The target is the ribosome association toxin RatA from a Bdellovibrionales bacterium.

Target sequence: MAIQIGIHYQKELESPLSAPQTMDFFWDFERSLFPHFPGLKASENLGNDRYHWIFSPLSYGGYNIQIEFQTQFLREQNRIVVSSVPGVGFTTLDGAWSFYPAGGSTQVGFDFQIKGELALPFFLKGVVAPAAEKELFKLFSQYINNVEKAIQS

Starting minibinder: GKVRVRVDKDDNLHVSDDEVEFVFSKDNLDIAAPVLLAMAKYYGDAATNRTVERGLELIRRLRQ

Predicted starting complex, target first:
């Protein structure tokens, strides 16, 4: 009794800041990440660059679908990597922000893999999975739009 | 039967089987029909097909 869903979200934007400044902005998750996800109810700093994410429940035909998960962040020379911590919820987020200097500004690449599992009978997959995946694309598009505005101000 | 449909006092459509129960408000009827059709395909028996046809008719009435 489970439906697997997933999207691969890729996007690029230009930051007016230098690469080190742009990375510093994106590493400040409390300002650059968590406020920009619509429906995120809470984020909890667990220490050691780990966070617990809790979204407001999604509703589908009277079912309240709780979305929560944990992520580990790692800062590399030209990337910030996010990896899912197993054992919390049925959603994972894995991927990276990549930072390429561009003559005083920075090209930022976003590359995320989001996977989830819905506690609904498998025979409903053809109906439910496309709808859920469309909502995930919308969510990440909203995050990108919000963070682009934030870095430009 | 395996699939059940009804309309409650608030004009919500209930669609259920032994594992799940969906409640669709009038604002969410667009997603109810695909669920009913998926159940008809999955169970495949004549009683389920009749229940699904009744459910689709209820959707049409609720949209009026």
């Amino acid at each position: 009794m489970a439906i697997q869903i997933g999207i691969h979200y890729q996007k690029e934007l230009e930051s007016p800041l230098s690469a080190p400044q742009t990375m510093d902005f994106f590493w400040d998750f409390e300002r650059s990440l968590f406020p920009h996800f619509p429906g995120l109810k809470a984020s909890e700093n667990l220490g050691n660059d780990r966070y617990h994410w809790i979204f407001s429940p999604l509703s589908y035909g009277g079912y309240n679908i709780q979305i929560e998960f944990q992520t580990q962040f790692l800062r590399e020379q030209n990337r910030i990597v996010v990896s899912s911590v197993p054992g919390v919820g049925f959603t994972t987020l894995d991927g990276a922000w990549s930072f390429y200097p561009a003559g005083g500004s920075t090209q930022v690449g976003f590359d995320f893999q989001i996977k989830g599992e819905l506690a609904l009978p498998f025979f409903l997959k053809g109906v439910v999975a496309p709808a859920a995946e469309k909502e995930l694309f919308k969510l990440f598009s909203q995050y990108i739009n919000n963070v682009e505005k934030a870095i430009q101000s | 039967g395996k699939v059940r449909v009804r309309v409650d006092k608030d004009d919500n459509l209930h669609v259920s089987d032994d594992e799940v129960e969906f409640v669709f408000s009038k604002d969410n009827l667009d997603i109810a029909a695909p669920v009913l059709l998926a159940m008809a395909k999955y169970y495949g028996d004549a009683a389920t097909n009749r229940t699904v046809e009744r459910g689709l008719e209820l959707i049409r009435r609720l949209r009026q």

All structures here are computed, and every verdict on whether a change helps, harms or preserves binding is a prediction rather than a measurement.

The first round tries I31L, and predicted binding is about the same. In the binder's first helix, isoleucine and leucine both rest against the target's Tyr60, so rearranging the side chain's branching gains nothing evident. Only improvements are carried forward, and the starting sequence remains the working design.

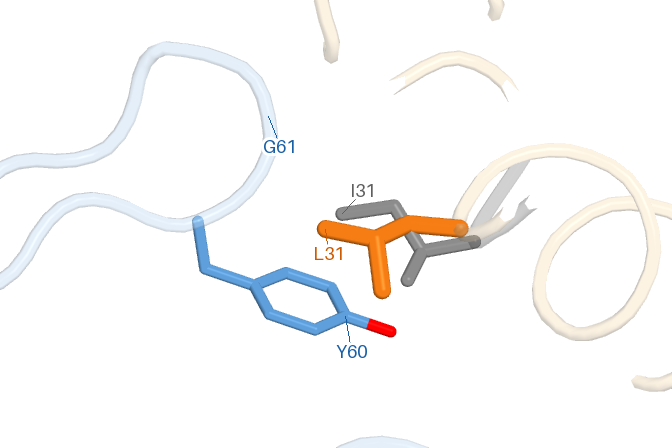
I31L beside the target's Tyr60 and Gly61, with the old side chain gray, the new one orange and target residues blue. The close-ups each come from a single predicted structure, whose polar contacts are dashed; a bond that most other predictions lack is treated as absent in the text.

M39F scores level with the working design and is not kept. Binder Met39, further along the same helix, lies against the target's Phe123. Phenylalanine meets that same ring, which suggests that either hydrophobic side chain can cover it.

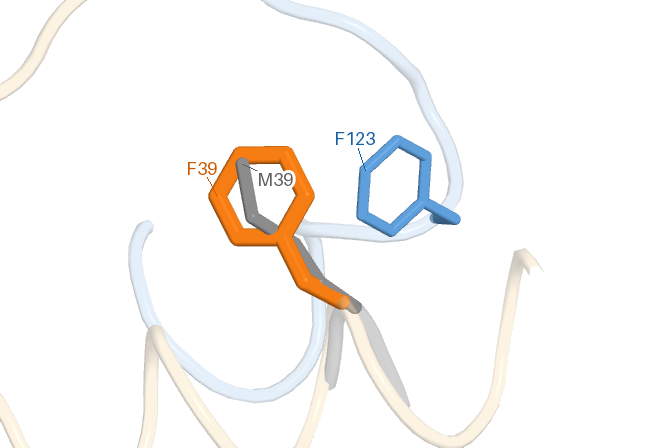
M39F next to the target's Phe123.

Next comes A38I, which is predicted to destabilize the complex severely. The binder's helical Ala38 only grazes the target's Phe123, Leu124 and Val127, and with isoleucine no reliable binding arrangement emerges. A stiff side chain that branches close to the backbone may not fit between the two helices.

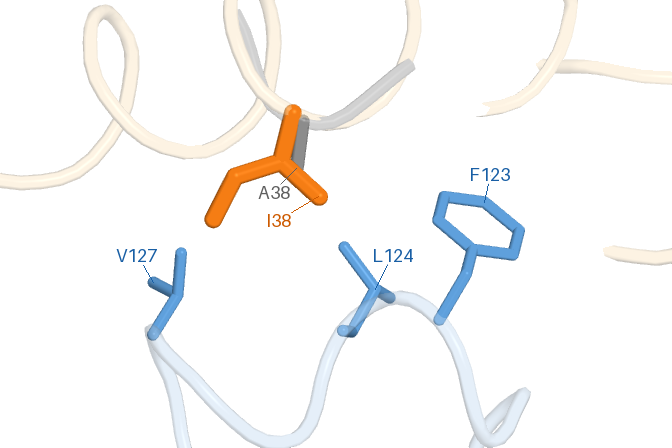
A38I, laid onto the earlier design's pose, with the target's Phe123, Leu124 and Val127.

With E21S, predicted binding hardly moves. This position on the binder's third strand hydrogen-bonds to the target's Tyr63 through its backbone, which serine does as well as glutamate. Glu21 stays.

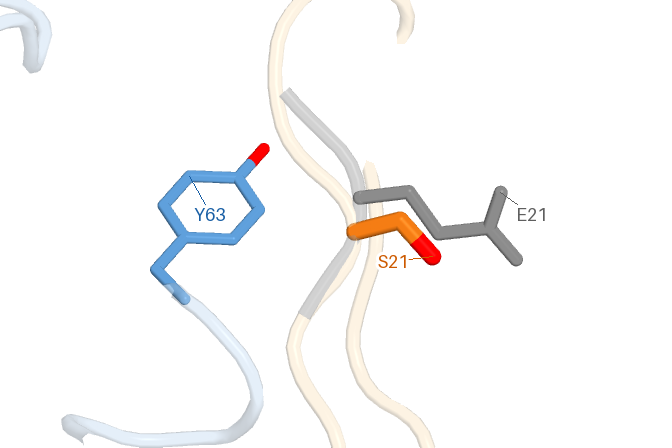
E21S alongside the target's Tyr63.

V35Q scores far below the working design. Val35, in the binder's first helix, lightly touches the target's Tyr60, Leu124 and Val127, while the glutamine variant cannot be placed with confidence. A longer, polar side chain probably finds few hydrogen-bond partners in these greasy surroundings.

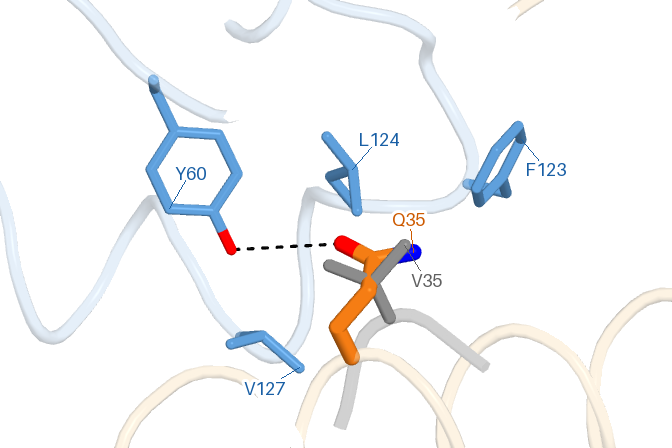
V35Q among the target's Tyr60, Phe123, Leu124 and Val127.

For F22W, predicted binding is much weaker. From the third strand, binder Phe22 nestles among the target's Tyr60, Gly61, Tyr63, Leu120 and Leu124. Tryptophan leaves the docking uncertain, plausibly because its double ring is too large for this hollow.

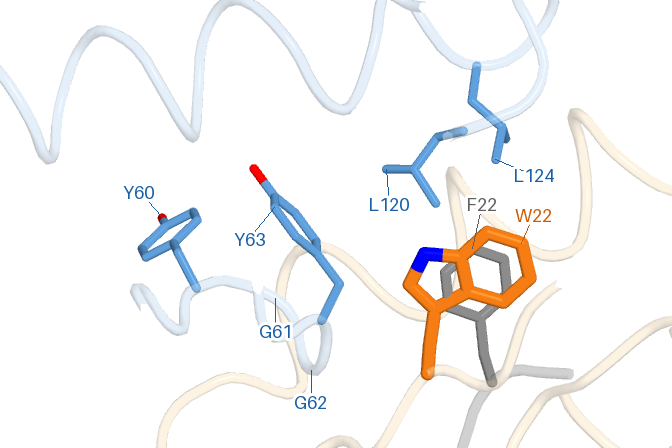
F22W with the target's Tyr60, Gly61, Tyr63, Leu120 and Leu124.

The pair V23F+V35D is predicted to destabilize the complex greatly, and no dependable arrangement is found. Binder Val23 had formed backbone hydrogen bonds with the target's Gly61 and Gly62. Burying a charge at position 35 is a likely problem, in keeping with the glutamine result, but the effects of the two changes cannot be separated.

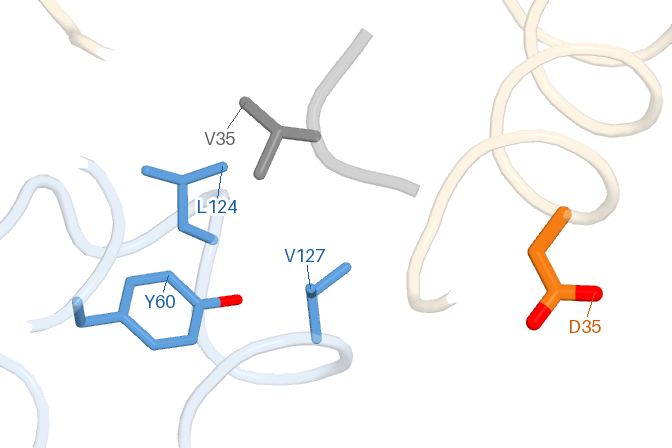
V35D, laid onto the earlier design's pose, near the target's Tyr60, Leu124 and Val127.

G1M leaves predicted binding essentially unchanged and is set aside. Neither glycine nor methionine at the binder's looped N-terminus makes lasting contact with the target.

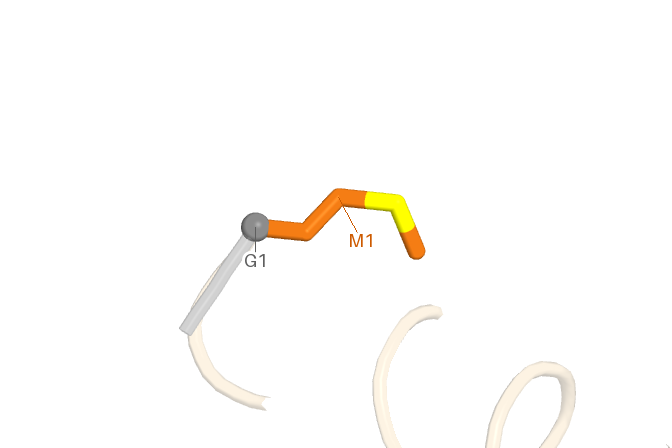
G1M, with no target residue close enough to be drawn.

Round nine, E21Y, scores about even with the working design. The binder's backbone bond to target Tyr63 gives way to a glancing contact, Phe22 loses the target's Tyr60, and Val23 loses its bond to Gly61. Meanwhile binder Val20 gains the target's Leu124. These shifts may offset one another, and the change is not adopted.

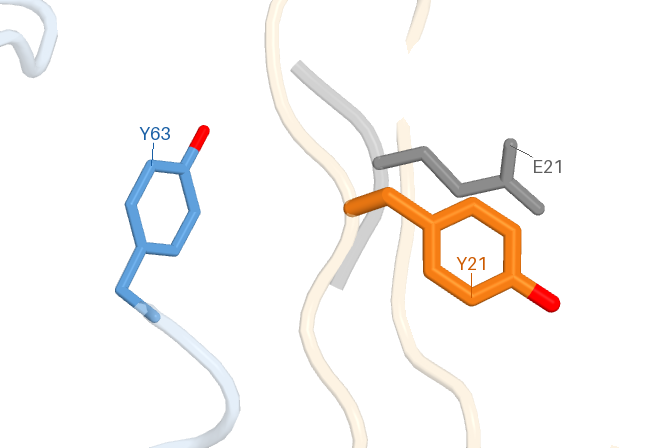
E21Y near the target's Tyr63.

V20F+F22L is predicted to stabilize the complex. On the third strand, binder Val20 touched the target's Tyr63 and Pro121, whereas Phe20 spreads across Leu120, Pro121, Phe123 and Leu124. Binder Leu22 keeps Tyr63 and Leu120 but gives up Tyr60, Gly61 and Leu124, and Glu21 loses its backbone bond to Tyr63. Moving the aromatic bulk along the strand may suit this hydrophobic patch better, although this round cannot credit either change alone. The pair enters the working design.

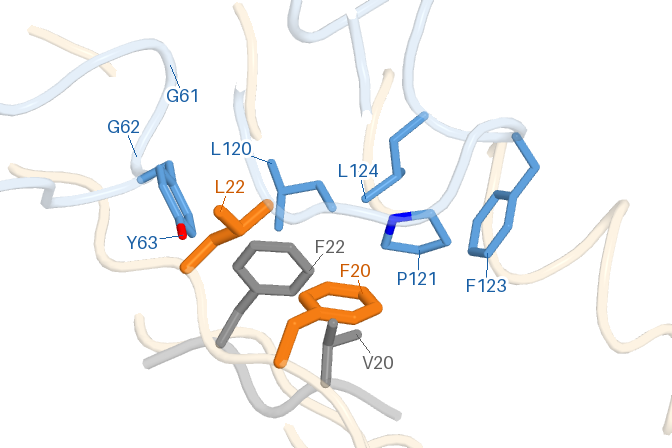
V20F+F22L with the target's Tyr63, Leu120, Pro121, Phe123 and Leu124.

V23K makes no real difference to predicted binding, so Val23 stays. Both residues pair backbone to backbone with the target's Gly62. As at position 21, a main-chain bond can survive a very different side chain.

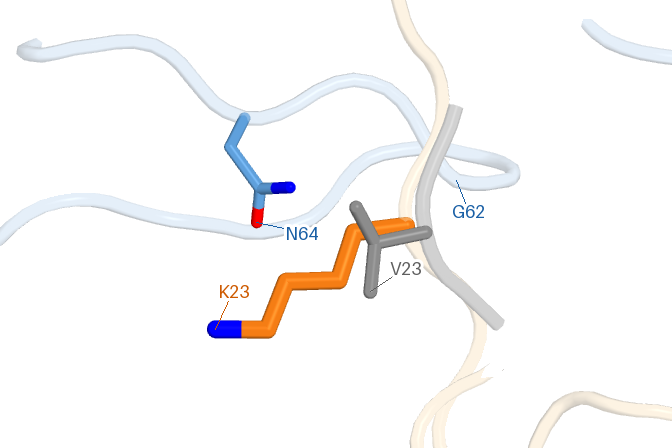
V23K by the target's Gly62 and Asn64.

A38K scores on a par with the working design and is not retained. Binder Ala38 now skims the target's Phe123 and Leu124, while lysine lies against Phe123 and Val127. Its flexible chain may bend toward solvent as isoleucine could not, though isoleucine was tried before the strand was altered.

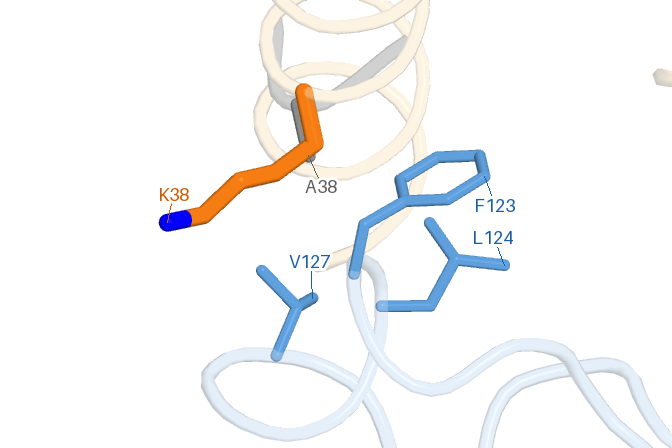
A38K with the target's Phe123, Leu124 and Val127.

Predicted binding is weaker with I31D. In the working design, binder Ile31 just reaches the target's Val127 and Ala131, whereas aspartate only brushes Tyr60. Binder Leu22 picks up Tyr60, but both it and Phe20 lose the target's Leu120. A short, charged side chain seems to suit this nonpolar spot poorly and to unsettle the packing nearby.

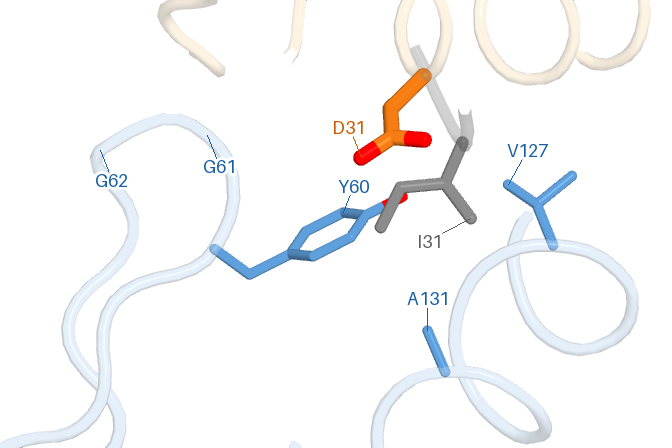
I31D near the target's Tyr60, Val127 and Ala131.

F20L+M39S scores well below the working design, by a large margin, and its placement on the target is unreliable. Binder Phe20 covered the target's Leu120, Pro121, Phe123 and Leu124, and Met39 also met Phe123. Shrinking both probably strips too much cover from that patch, though either change might dominate.

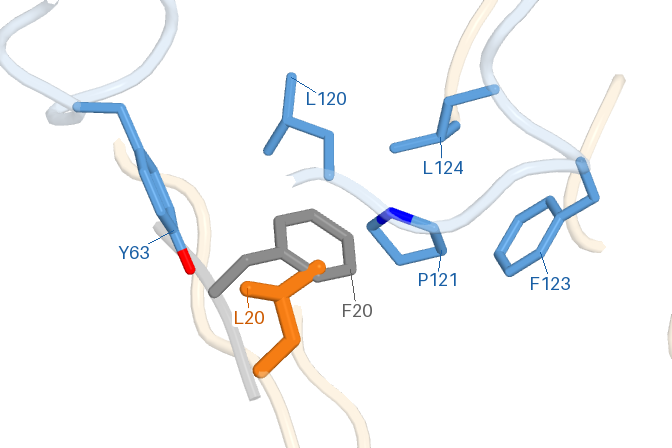
F20L with the target's Leu120, Pro121, Phe123 and Leu124.

L22K is predicted to destabilize the complex sharply. Binder Leu22 sits against the target's Tyr63 and Leu120, and lysine yields no trustworthy docking. Unlike its neighbor at position 23, this side chain points into a hydrophobic hollow, where a charge would be costly to bury.

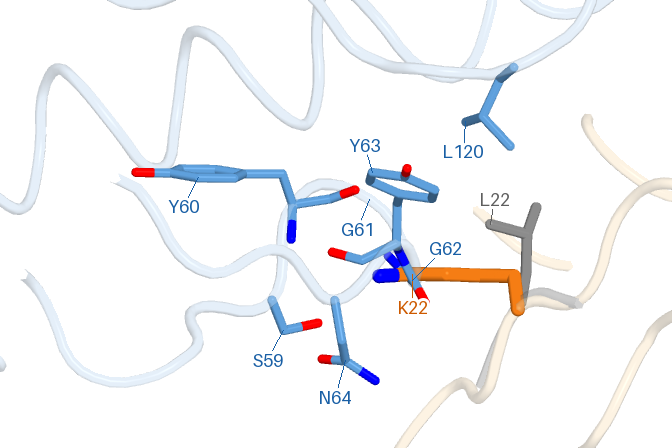
L22K, laid onto the earlier design's pose, with the target's Tyr63 and Leu120.

Restoring the original residue with L22F gives weaker predicted binding. Phenylalanine keeps the target's Tyr63 and Leu120 and adds Gly62, Leu124 and Val128, so broader contact is not necessarily better. Binder Phe20 already leans on Leu124, and the two rings may crowd each other. This round shows that the predictions prefer Leu22 when Phe20 is present.

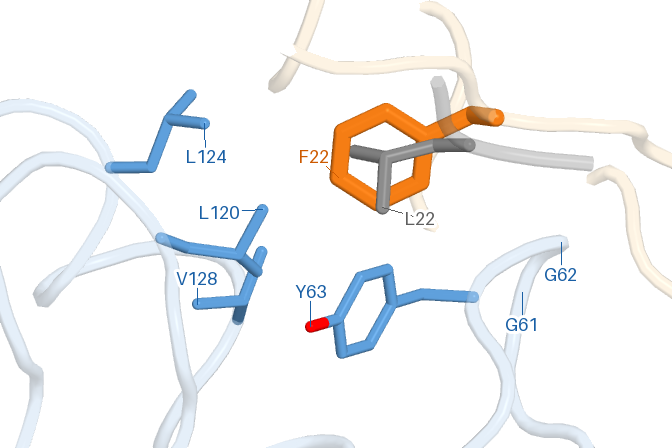
L22F among the target's Gly62, Tyr63, Leu120, Leu124 and Val128.

With Y42L+Y43L, predicted binding is far weaker, and no convincing arrangement remains. In the first helix, binder Tyr42 presses on the target's Phe123 and Tyr43 grazes it. Leucines may be unable to replace that aromatic contact, but the share of each tyrosine is unknown.

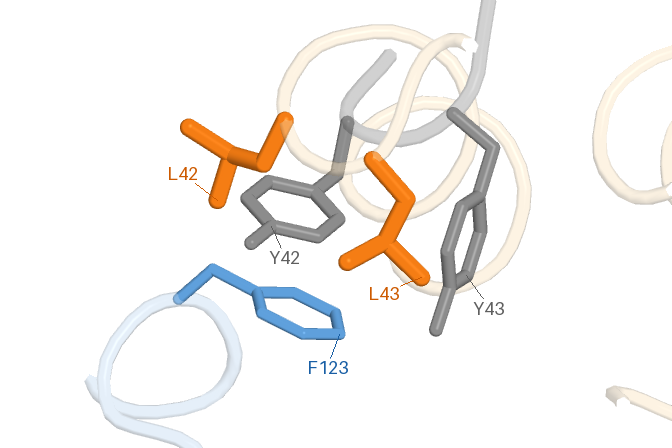
Y42L+Y43L around the target's Phe123.

Round eighteen returns to I31L, which scores above the working design and is carried forward. Where binder Ile31 only skimmed the target's Val127 and Ala131, leucine settles against Tyr60 and Ala131. The same change was neutral in the first round, so the altered strand has presumably shifted how the helix meets the target. A neutral change can be worth retesting once its surroundings differ.

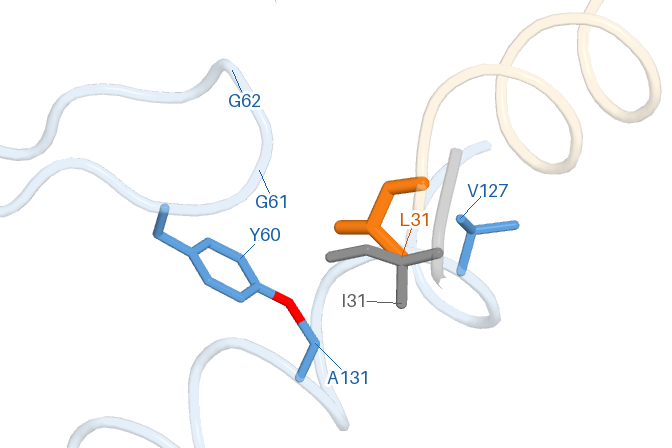
I31L with the target's Tyr60, Val127 and Ala131.

F24Y is predicted to stabilize the complex and joins the working design. On the third strand, binder Phe24 lies over the target's Gly61 and Gly62. Tyrosine keeps that packing and adds a hydrogen bond to the backbone of Gly61, although binder Leu31 loses Tyr60. Glycines leave their backbone exposed, which likely suits a flat ring bearing a hydroxyl.

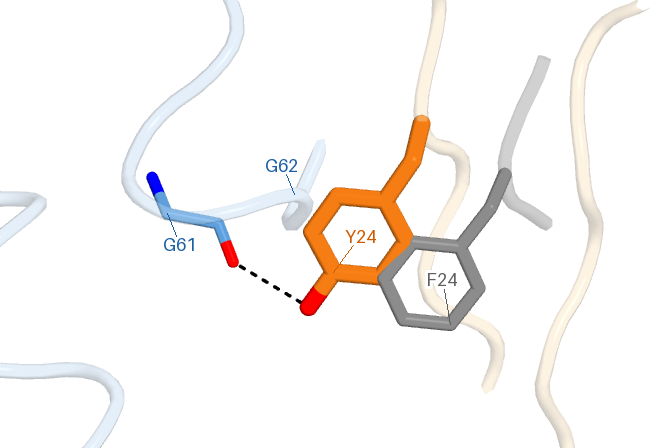
F24Y over the target's Gly61 and Gly62.

The best design combines V20F+F22L+F24Y+I31L. Its predicted binding is much stronger than that of the starting minibinder, and its interface is modelled with confidence.

Final sequence: GKVRVRVDKDDNLHVSDDEFELVYSKDNLDLAAPVLLAMAKYYGDAATNRTVERGLELIRRLRQ

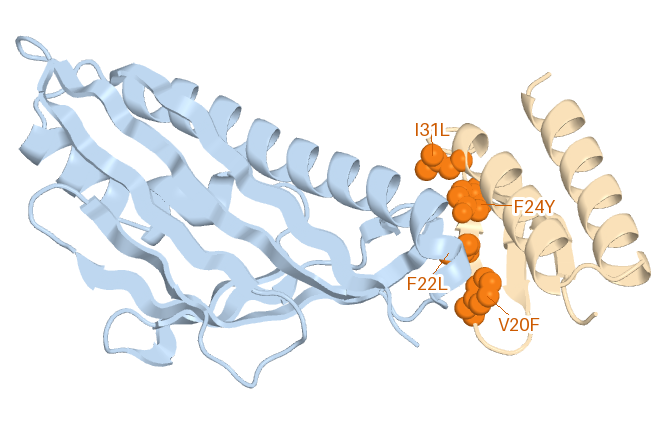
The final complex, with the target pale blue, the binder pale orange and the side chains changed from the start as orange spheres.

Against this target, the predictions favor a strand laid along Gly61 to Tyr63, together with hydrophobic cover for the stretch from Leu120 to Ala131. On the binder's strand, they favor an aromatic ring at position 20 paired with leucine at 22, and tyrosine at 24 to bond with the target's Gly61. Position 23 contributes its backbone and tolerates lysine, while position 21 accepted both serine and tyrosine. In the final model, binder Glu19 and Asn28 also meet the target's Met1 and Ser59, respectively, though neither was varied.

On the binder's helix, the predictions favor leucine at 31, against the target's Gly61 and Ala131, and a small nonpolar residue at 35. The target's Phe123 is covered by a sizeable hydrophobic residue at binder position 39 and by Tyr42, while the untested Pro34 rests on the target's Val127. They disfavor charge at binder positions 22 and 31, polar residues at 35, isoleucine at 38, and tryptophan at 22, or phenylalanine there alongside Phe20. They also argue against shrinking positions 20 and 39 together, or replacing both Tyr42 and Tyr43 with leucine.